# Reading the interface of a minibinder for ribosomal protein bS20

The target is small ribosomal subunit protein bS20 from Bacillota: MANIKSQKKRILTNAKSNDINTARRTRVKNLTKEFMTFIEAKDIAGAEAKLPELVSELMSSDIMHKKSSSRKIAYASRLLDELKKQA

The starting design is a minibinder of 93 residues: SNLYFYWVNAFPYYDKKKQKWMLDLNVYPVKLGADYDLMEEMLKDALKDAKDAEEEIKSKNLKIDKEDLEELKEIIETIEKKLEKVREEKKNQ

The site is mostly helical. Its nonpolar side chains, including the target's Met36, Tyr75 and Leu79, lie among charged ones such as Glu40, Arg71, Lys72, Arg78 and Glu82, with a loop at Ile63 to His65 nearby. The binder meets this surface with two strands and its first helix.

Every structure and outcome here is a computer prediction, and none comes from a laboratory measurement. We compare each variant with the baseline, meaning the best design up to that point.

## 1. Phe11Val

We begin with Phe11Val, which is expected to make a stronger binder. On the binder's first strand, phenylalanine lies across the target's Ile63, Met64 and His65, whereas valine touches only Met64. Elsewhere, the binder's Asp24 reaches the target's Arg25, and its Asp35 no longer sits near the like charge of the target's Glu82.

A small, branched side chain suits a strand and may fit more easily against this loop. Val11 enters the baseline.

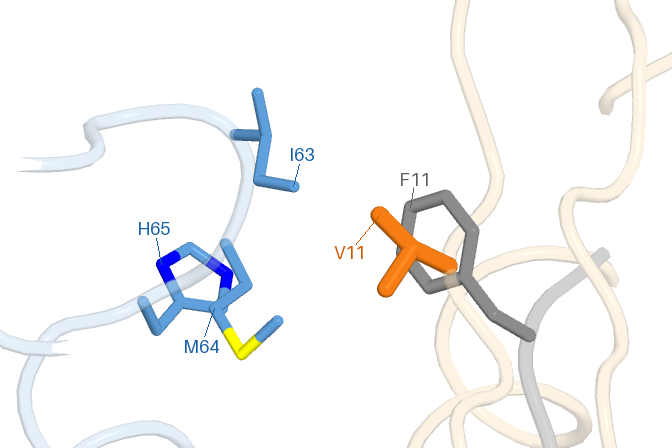
Phe11Val beside the target's Ile63, Met64 and His65, with the old side chain in gray, the new one in orange and target residues in blue. In every panel, a dashed line is a polar contact in that particular model; the discussion ignores those that don't recur across predictions.

## 2. Glu41Arg

With Glu41Arg, we expect a weaker binder. Glutamate on the binder's first helix forms a salt bridge with the target's Arg78, and arginine turns that attraction into a meeting of two positive charges. The repulsion probably outweighs a new bridge between the binder's Asp24 and the target's Lys29. Glu41 stays.

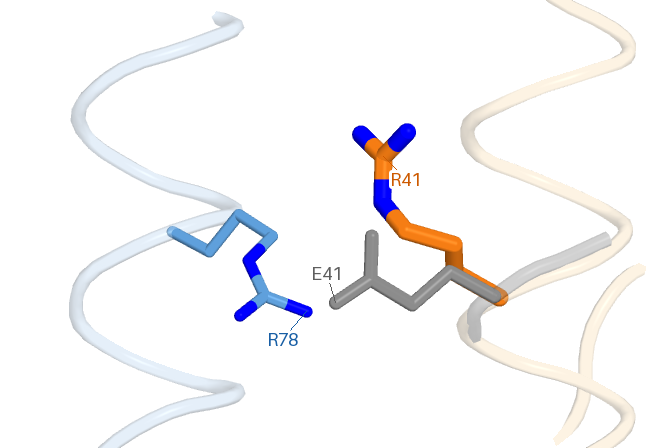
Glu41Arg next to the target's Arg78.

## 3. Val11Tyr

Val11Tyr is expected to weaken binding. Tyrosine adds the target's Ile63 to the existing contact with Met64, but contacts shift elsewhere, and the binder's Asp52 loses its salt bridge to the target's Arg71.

Both aromatic residues at this position trail valine, which suggests that a ring here disturbs how the rest of the binder sits. We keep Val11.

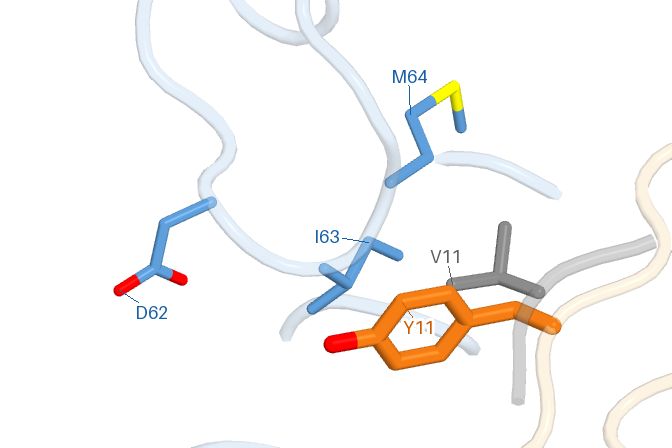
Val11Tyr with the target's Asp62, Ile63 and Met64.

## 4. Tyr28Phe and Gly33Glu

Together, Tyr28Phe and Gly33Glu give what is expected to be a stronger binder. Position 28, on the second strand, loses its hydroxyl and its contact with the target's Met36, while still resting on the target's Thr32 and Lys33. In the binder's loop, position 33 keeps its backbone hydrogen bond to the target's Gln86, a bond that needs no particular side chain.

These contacts offer no clear explanation, and we cannot credit either change separately. Both are carried forward.

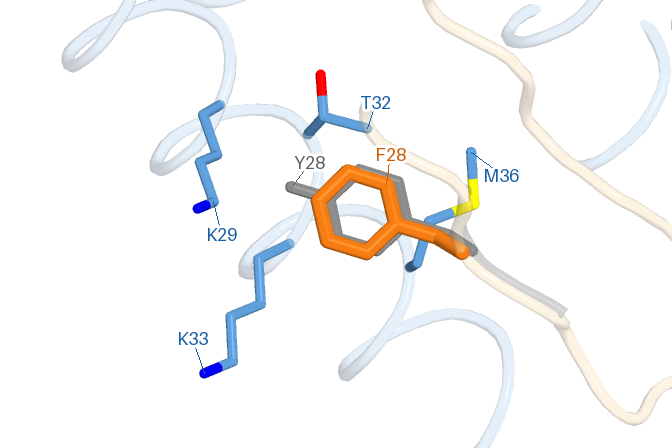
Tyr28Phe among the target's Lys29, Thr32, Lys33 and Met36.

## 5. Val30Ala

The variant carrying Val30Ala is expected to be a stronger binder. On the second strand, valine touches the target's Met36, while alanine touches Glu40 instead. The binder's Trp7 now reaches the target's Leu54 and Leu58, and its Phe28 reaches Lys29.

Trimming this side chain may let the strands settle closer to the target. Ala30 joins the baseline.

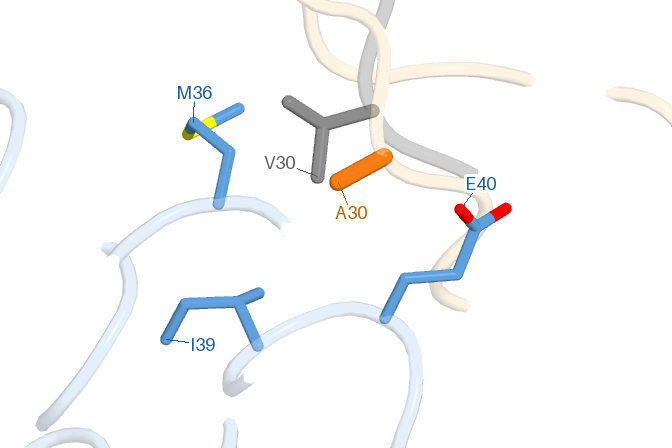
Val30Ala near the target's Met36, Ile39 and Glu40.

## 6. Leu32Phe

Leu32Phe leaves predicted binding about where it was. In the loop after the second strand, leucine touches the target's Lys42, whereas phenylalanine spreads over Ile39, Leu79, Glu82, Leu83 and Gln86.

Meanwhile, the binder's Tyr6 loses its backbone hydrogen bond to the target's Tyr75, and its Trp7 slips off Leu58 and Tyr75. Gains and losses may cancel. The baseline retains Leu32.

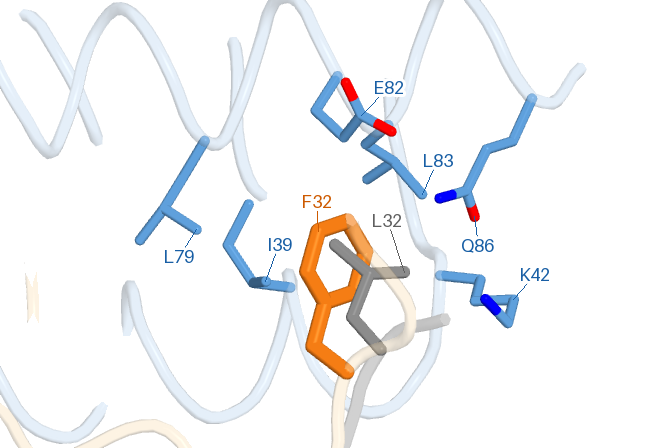
Leu32Phe with the target's Ile39, Lys42, Leu79, Glu82, Leu83 and Gln86.

## 7. Trp7Met

For Trp7Met, the expectation is a stronger binder. From the first strand, tryptophan reaches the target's Thr32, Met36, Leu54, Leu58, Lys72, Tyr75 and Ala76. Methionine keeps Thr32, Met36 and Tyr75, and the binder's Asn9 and Ala30 pick up the target's Lys72 and Met36, respectively.

A flexible nonpolar chain may fit between the target's helices more comfortably than a broad, rigid ring. Touching more residues need not mean fitting better. We adopt Met7.

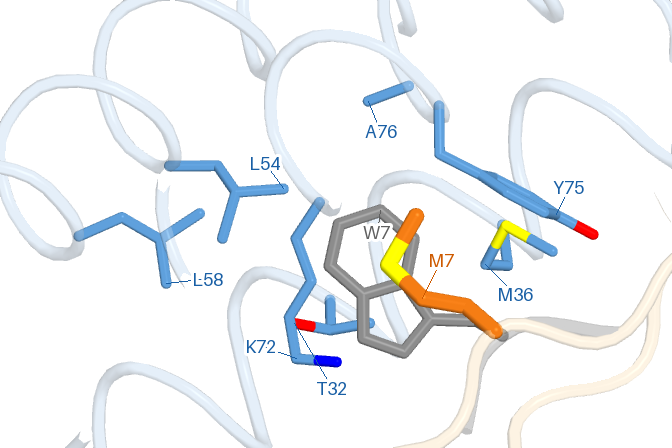
Trp7Met amid the target's Thr32, Met36, Leu54, Leu58, Lys72, Tyr75 and Ala76.

## 8. Leu32Phe

On this baseline, Leu32Phe is expected to bind about as well as leucine. Phenylalanine makes real contact with the target's Ile39, Leu79, Glu82, Leu83 and Gln86, which leucine only grazes.

This time no loss elsewhere accounts for the tie, so filling this patch seems to offer little. Leu32 remains.

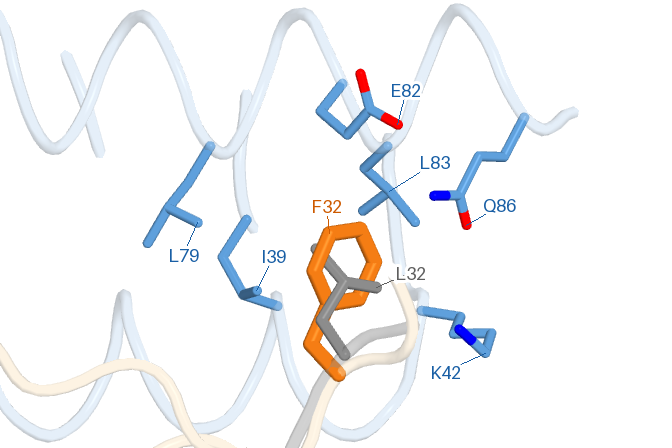
Leu32Phe facing the target's Ile39, Lys42, Leu79, Glu82, Leu83 and Gln86.

## 9. Leu38Asn and Asp45Glu

Combining Leu38Asn with Asp45Glu yields a design expected to be a much weaker binder. Both positions lie on the first helix. Leucine rests against the target's Glu82, and asparagine instead forms hydrogen bonds with Arg78 and Glu82. Position 45 stays against the target's Tyr75.

Exposed hydrogen bonds compete with water and may be a poor trade for nonpolar packing, though this pair alone cannot assign the cause. Neither change is kept.

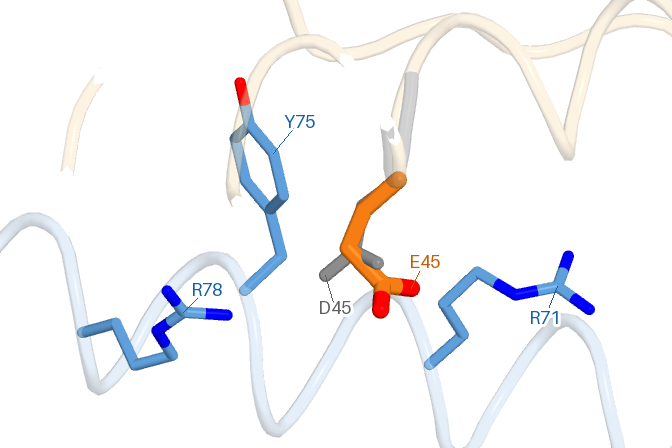
Asp45Glu beside the target's Arg71, Tyr75 and Arg78.

## 10. Lys16Arg

Lys16Arg is expected to make a far weaker binder. The lysine, in a binder loop, only brushes the target's Asn14 and Asn18, yet with arginine the complex can no longer be modelled reliably. The charge is unchanged, and such faint contacts do not explain the result. We stay with Lys16.

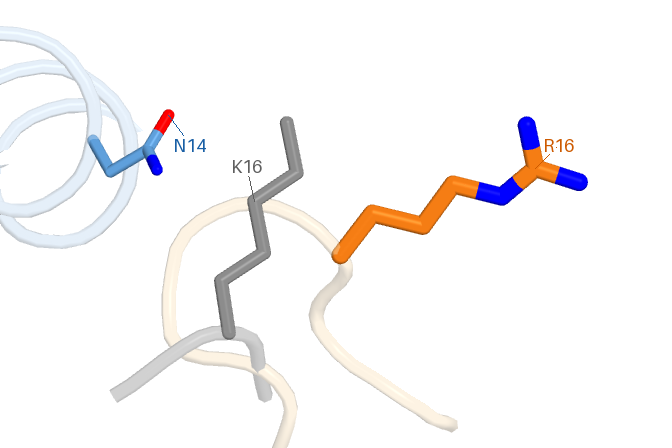
Lys16Arg near the target's Asn14, with the variant overlaid on the earlier design's pose.

## 11. Met7Asp and Glu56Leu

With Met7Asp and Glu56Leu, we expect much weaker binding. In the baseline, Met7 nestles against the target's Thr32, Met36 and Tyr75, and Glu56, on the first helix, forms a hydrogen bond with the target's His65. The variant has no dependable position on the target.

Burying a charge at position 7 could be costly, but the two changes are entangled here. Both are dropped.

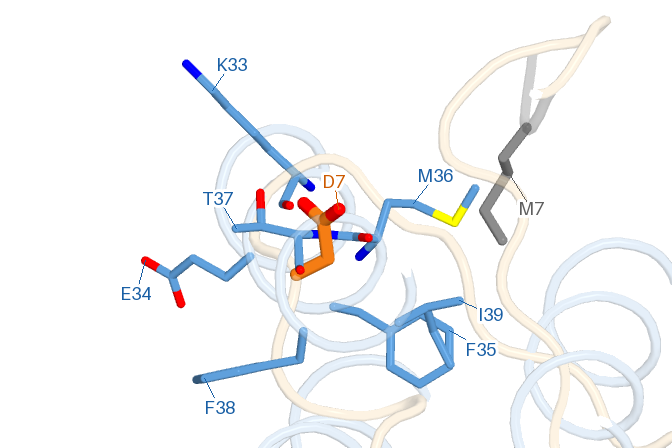
Met7Asp by the target's stretch from Lys33 to Ile39, with the variant overlaid on the earlier design's pose.

## 12. Glu56Leu

Glu56Leu alone is also expected to be a much weaker binder. Leucine's side chain cannot make the hydrogen bond to the target's His65, and again no convincing complex emerges.

This change is enough to account for the previous outcome, so the effect of Asp7 remains unknown. Glu56 is retained.

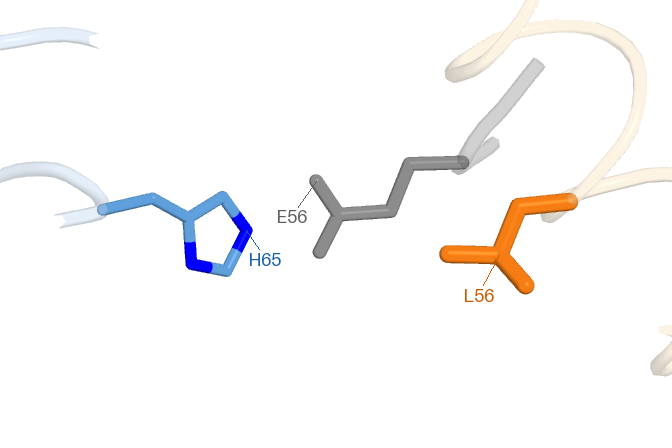
Glu56Leu next to the target's His65, with the variant overlaid on the earlier design's pose.

## 13. Lys31Arg and Leu38Phe

Lys31Arg paired with Leu38Phe is expected to give a stronger binder. In the loop, arginine preserves lysine's packing and backbone hydrogen bond with the target's Glu40 and adds a salt bridge to it. On the helix, phenylalanine extends leucine's contact with the target's Glu82 to Arg78 and Leu79.

A ring can cover both a leucine and the hydrocarbon stems of charged side chains. Either the packing or the bridge could supply the gain, and both changes enter the baseline.

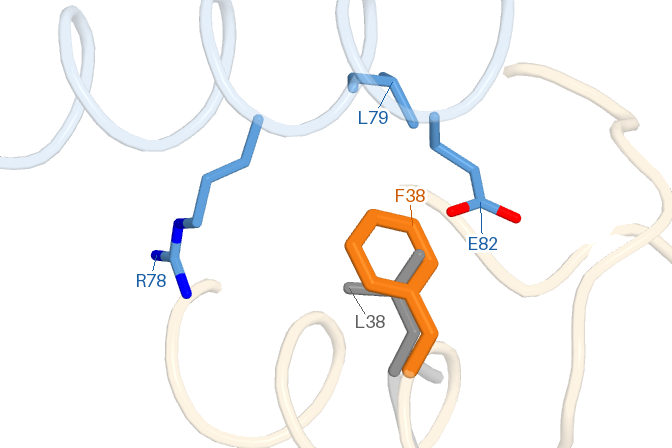
Leu38Phe against the target's Arg78, Leu79 and Glu82.

## 14. Asp15Phe and Phe38Tyr

The variant with Asp15Phe and Phe38Tyr is expected to be a far weaker binder. Asp15, on the first strand, scarcely reaches the target's Asn18, while Phe38 covers Arg78, Leu79 and Glu82. After the changes, the binder's placement is too uncertain to read contacts from.

A hydroxyl may be unwelcome at 38, or a ring at 15 may disturb the strand; we cannot tell which. The baseline stands.

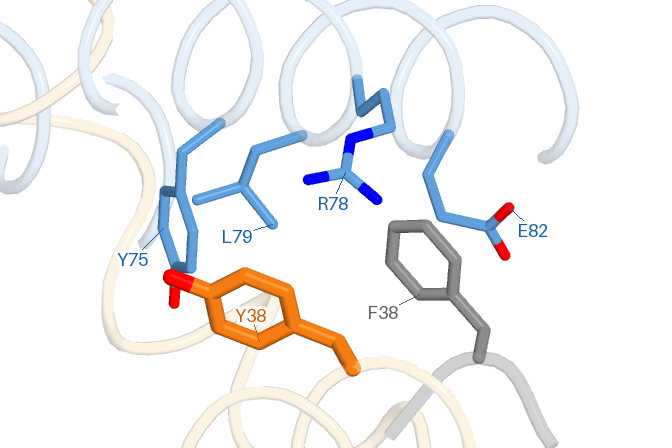
Phe38Tyr with the target's Tyr75, Arg78, Leu79 and Glu82, with the variant overlaid on the earlier design's pose.

## 15. Asp45Glu

By itself, Asp45Glu makes no real difference to expected binding. Glutamate stays on the target's Tyr75 but lacks aspartate's salt bridge to Arg78. Although the baseline has since changed, this points toward Leu38Asn as the cause of the drop in variant 9.

The binder's Glu56 also loses its hydrogen bond to the target's His65 at no evident cost, so that bond alone may not explain variant 12. We keep Asp45.

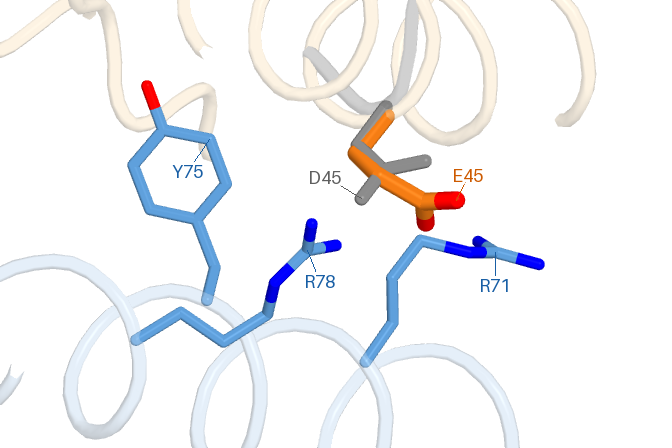
Asp45Glu near the target's Arg71, Tyr75 and Arg78.

## 16. Asp45Trp

Asp45Trp is expected to be neither a stronger nor a weaker binder. Tryptophan gives up the salt bridge and lies across the target's Arg71, Ala74, Tyr75 and Arg78. This helix position appears tolerant, accepting either an acid or a large ring. Asp45 stays in place.

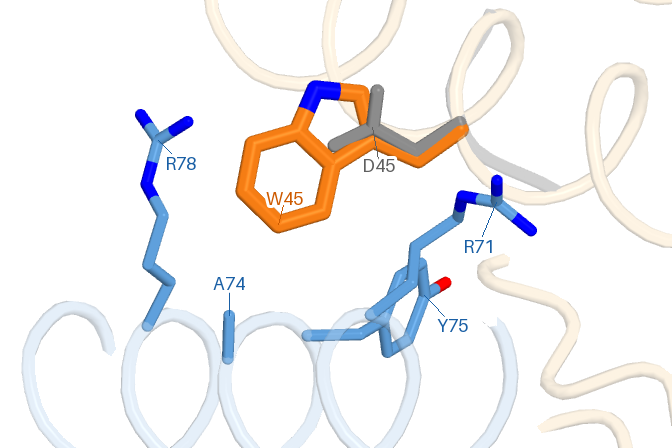
Asp45Trp alongside the target's Arg71, Ala74, Tyr75 and Arg78.

## 17. Lys17Arg

Lys17Arg produces what is expected to be a much weaker binder. This loop lysine forms a salt bridge with the target's Asp19, and with arginine no trustworthy arrangement is found. Arginine could in principle make the same bridge, so the contacts leave this unexplained. Lys17 remains.

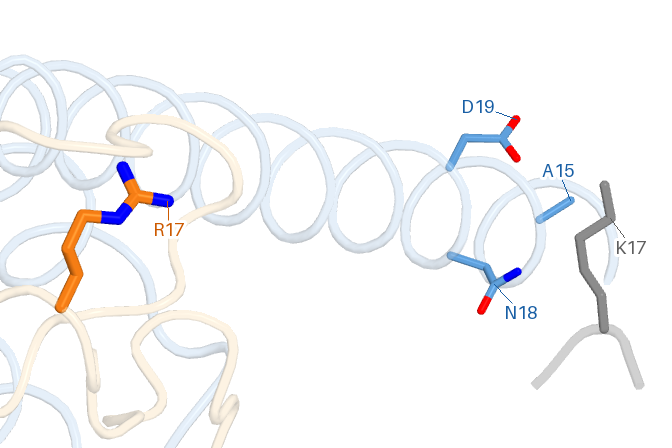
Lys17Arg near the target's Ala15, Asn18 and Asp19, with the variant overlaid on the earlier design's pose.

## 18. Ala30Gly and Asp52Asn

For Ala30Gly with Asp52Asn, we expect a far weaker binder. Alanine rests on the target's Met36, whereas glycine only skims Tyr75. On the helix, aspartate's salt bridge to the target's Arg71 gives way to a faint touch on His65. The binder's Met7 also leaves the target's Thr32 and Met36, suggesting that the whole binder has shifted.

Glycine may loosen the strand, and asparagine removes a complementary charge. Either could be responsible, and neither is carried forward.

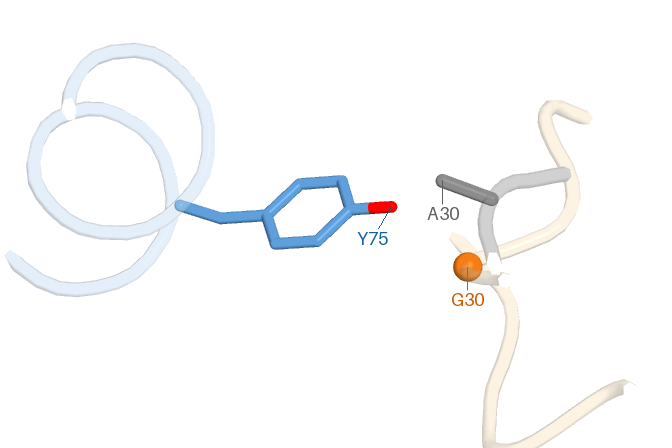
Ala30Gly near the target's Tyr75, with the old binder overlaid on the new pose.

## What this target wants from a binder

The best design overall is variant 13: SNLYFYMVNAVPYYDKKKQKWMLDLNVFPARLEADYDFMEEMLKDALKDAKDAEEEIKSKNLKIDKEDLEELKEIIETIEKKLEKVREEKKNQ

It carries Trp7Met, Phe11Val, Tyr28Phe, Val30Ala, Lys31Arg, Gly33Glu and Leu38Phe. Its interface is modelled with confidence, and it is expected to be a much stronger binder than the starting design.

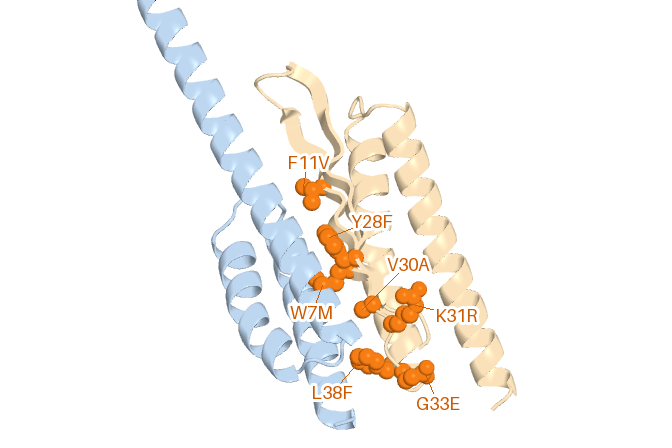
The whole final complex, with the target in pale blue, the binder in pale orange and side chains that differ from the start as orange spheres.

The predictions favor nonpolar side chains of modest size on the strands: flexible Met7 against the target's Thr32, Met36 and Tyr75, Val11 against Met64, and Ala30 against Met36. The binder's Tyr6 and Val8 add backbone hydrogen bonds to the target's Tyr75 and Lys72. Its Phe28 covers the target's Lys29 to Met36 face, and its Phe38 covers Arg78, Leu79 and Glu82, though each ring arrived with another change.

Around this core, the predictions favor complementary charges. The binder's Glu41, Asp49 and Asp52 meet the target's Arg78, Lys72 and Arg71, while its Arg31 meets Glu40 and its Lys17 meets Asp19. Extra bulk at positions 32 and 45 brings no predicted benefit.

They disfavor aromatic rings at 11, positive charge at 41, leucine at 56 and arginine at 16 or 17. Less certainly, because the evidence comes from paired changes, they argue against polar groups at 38, glycine at 30 and removing the charge at 52.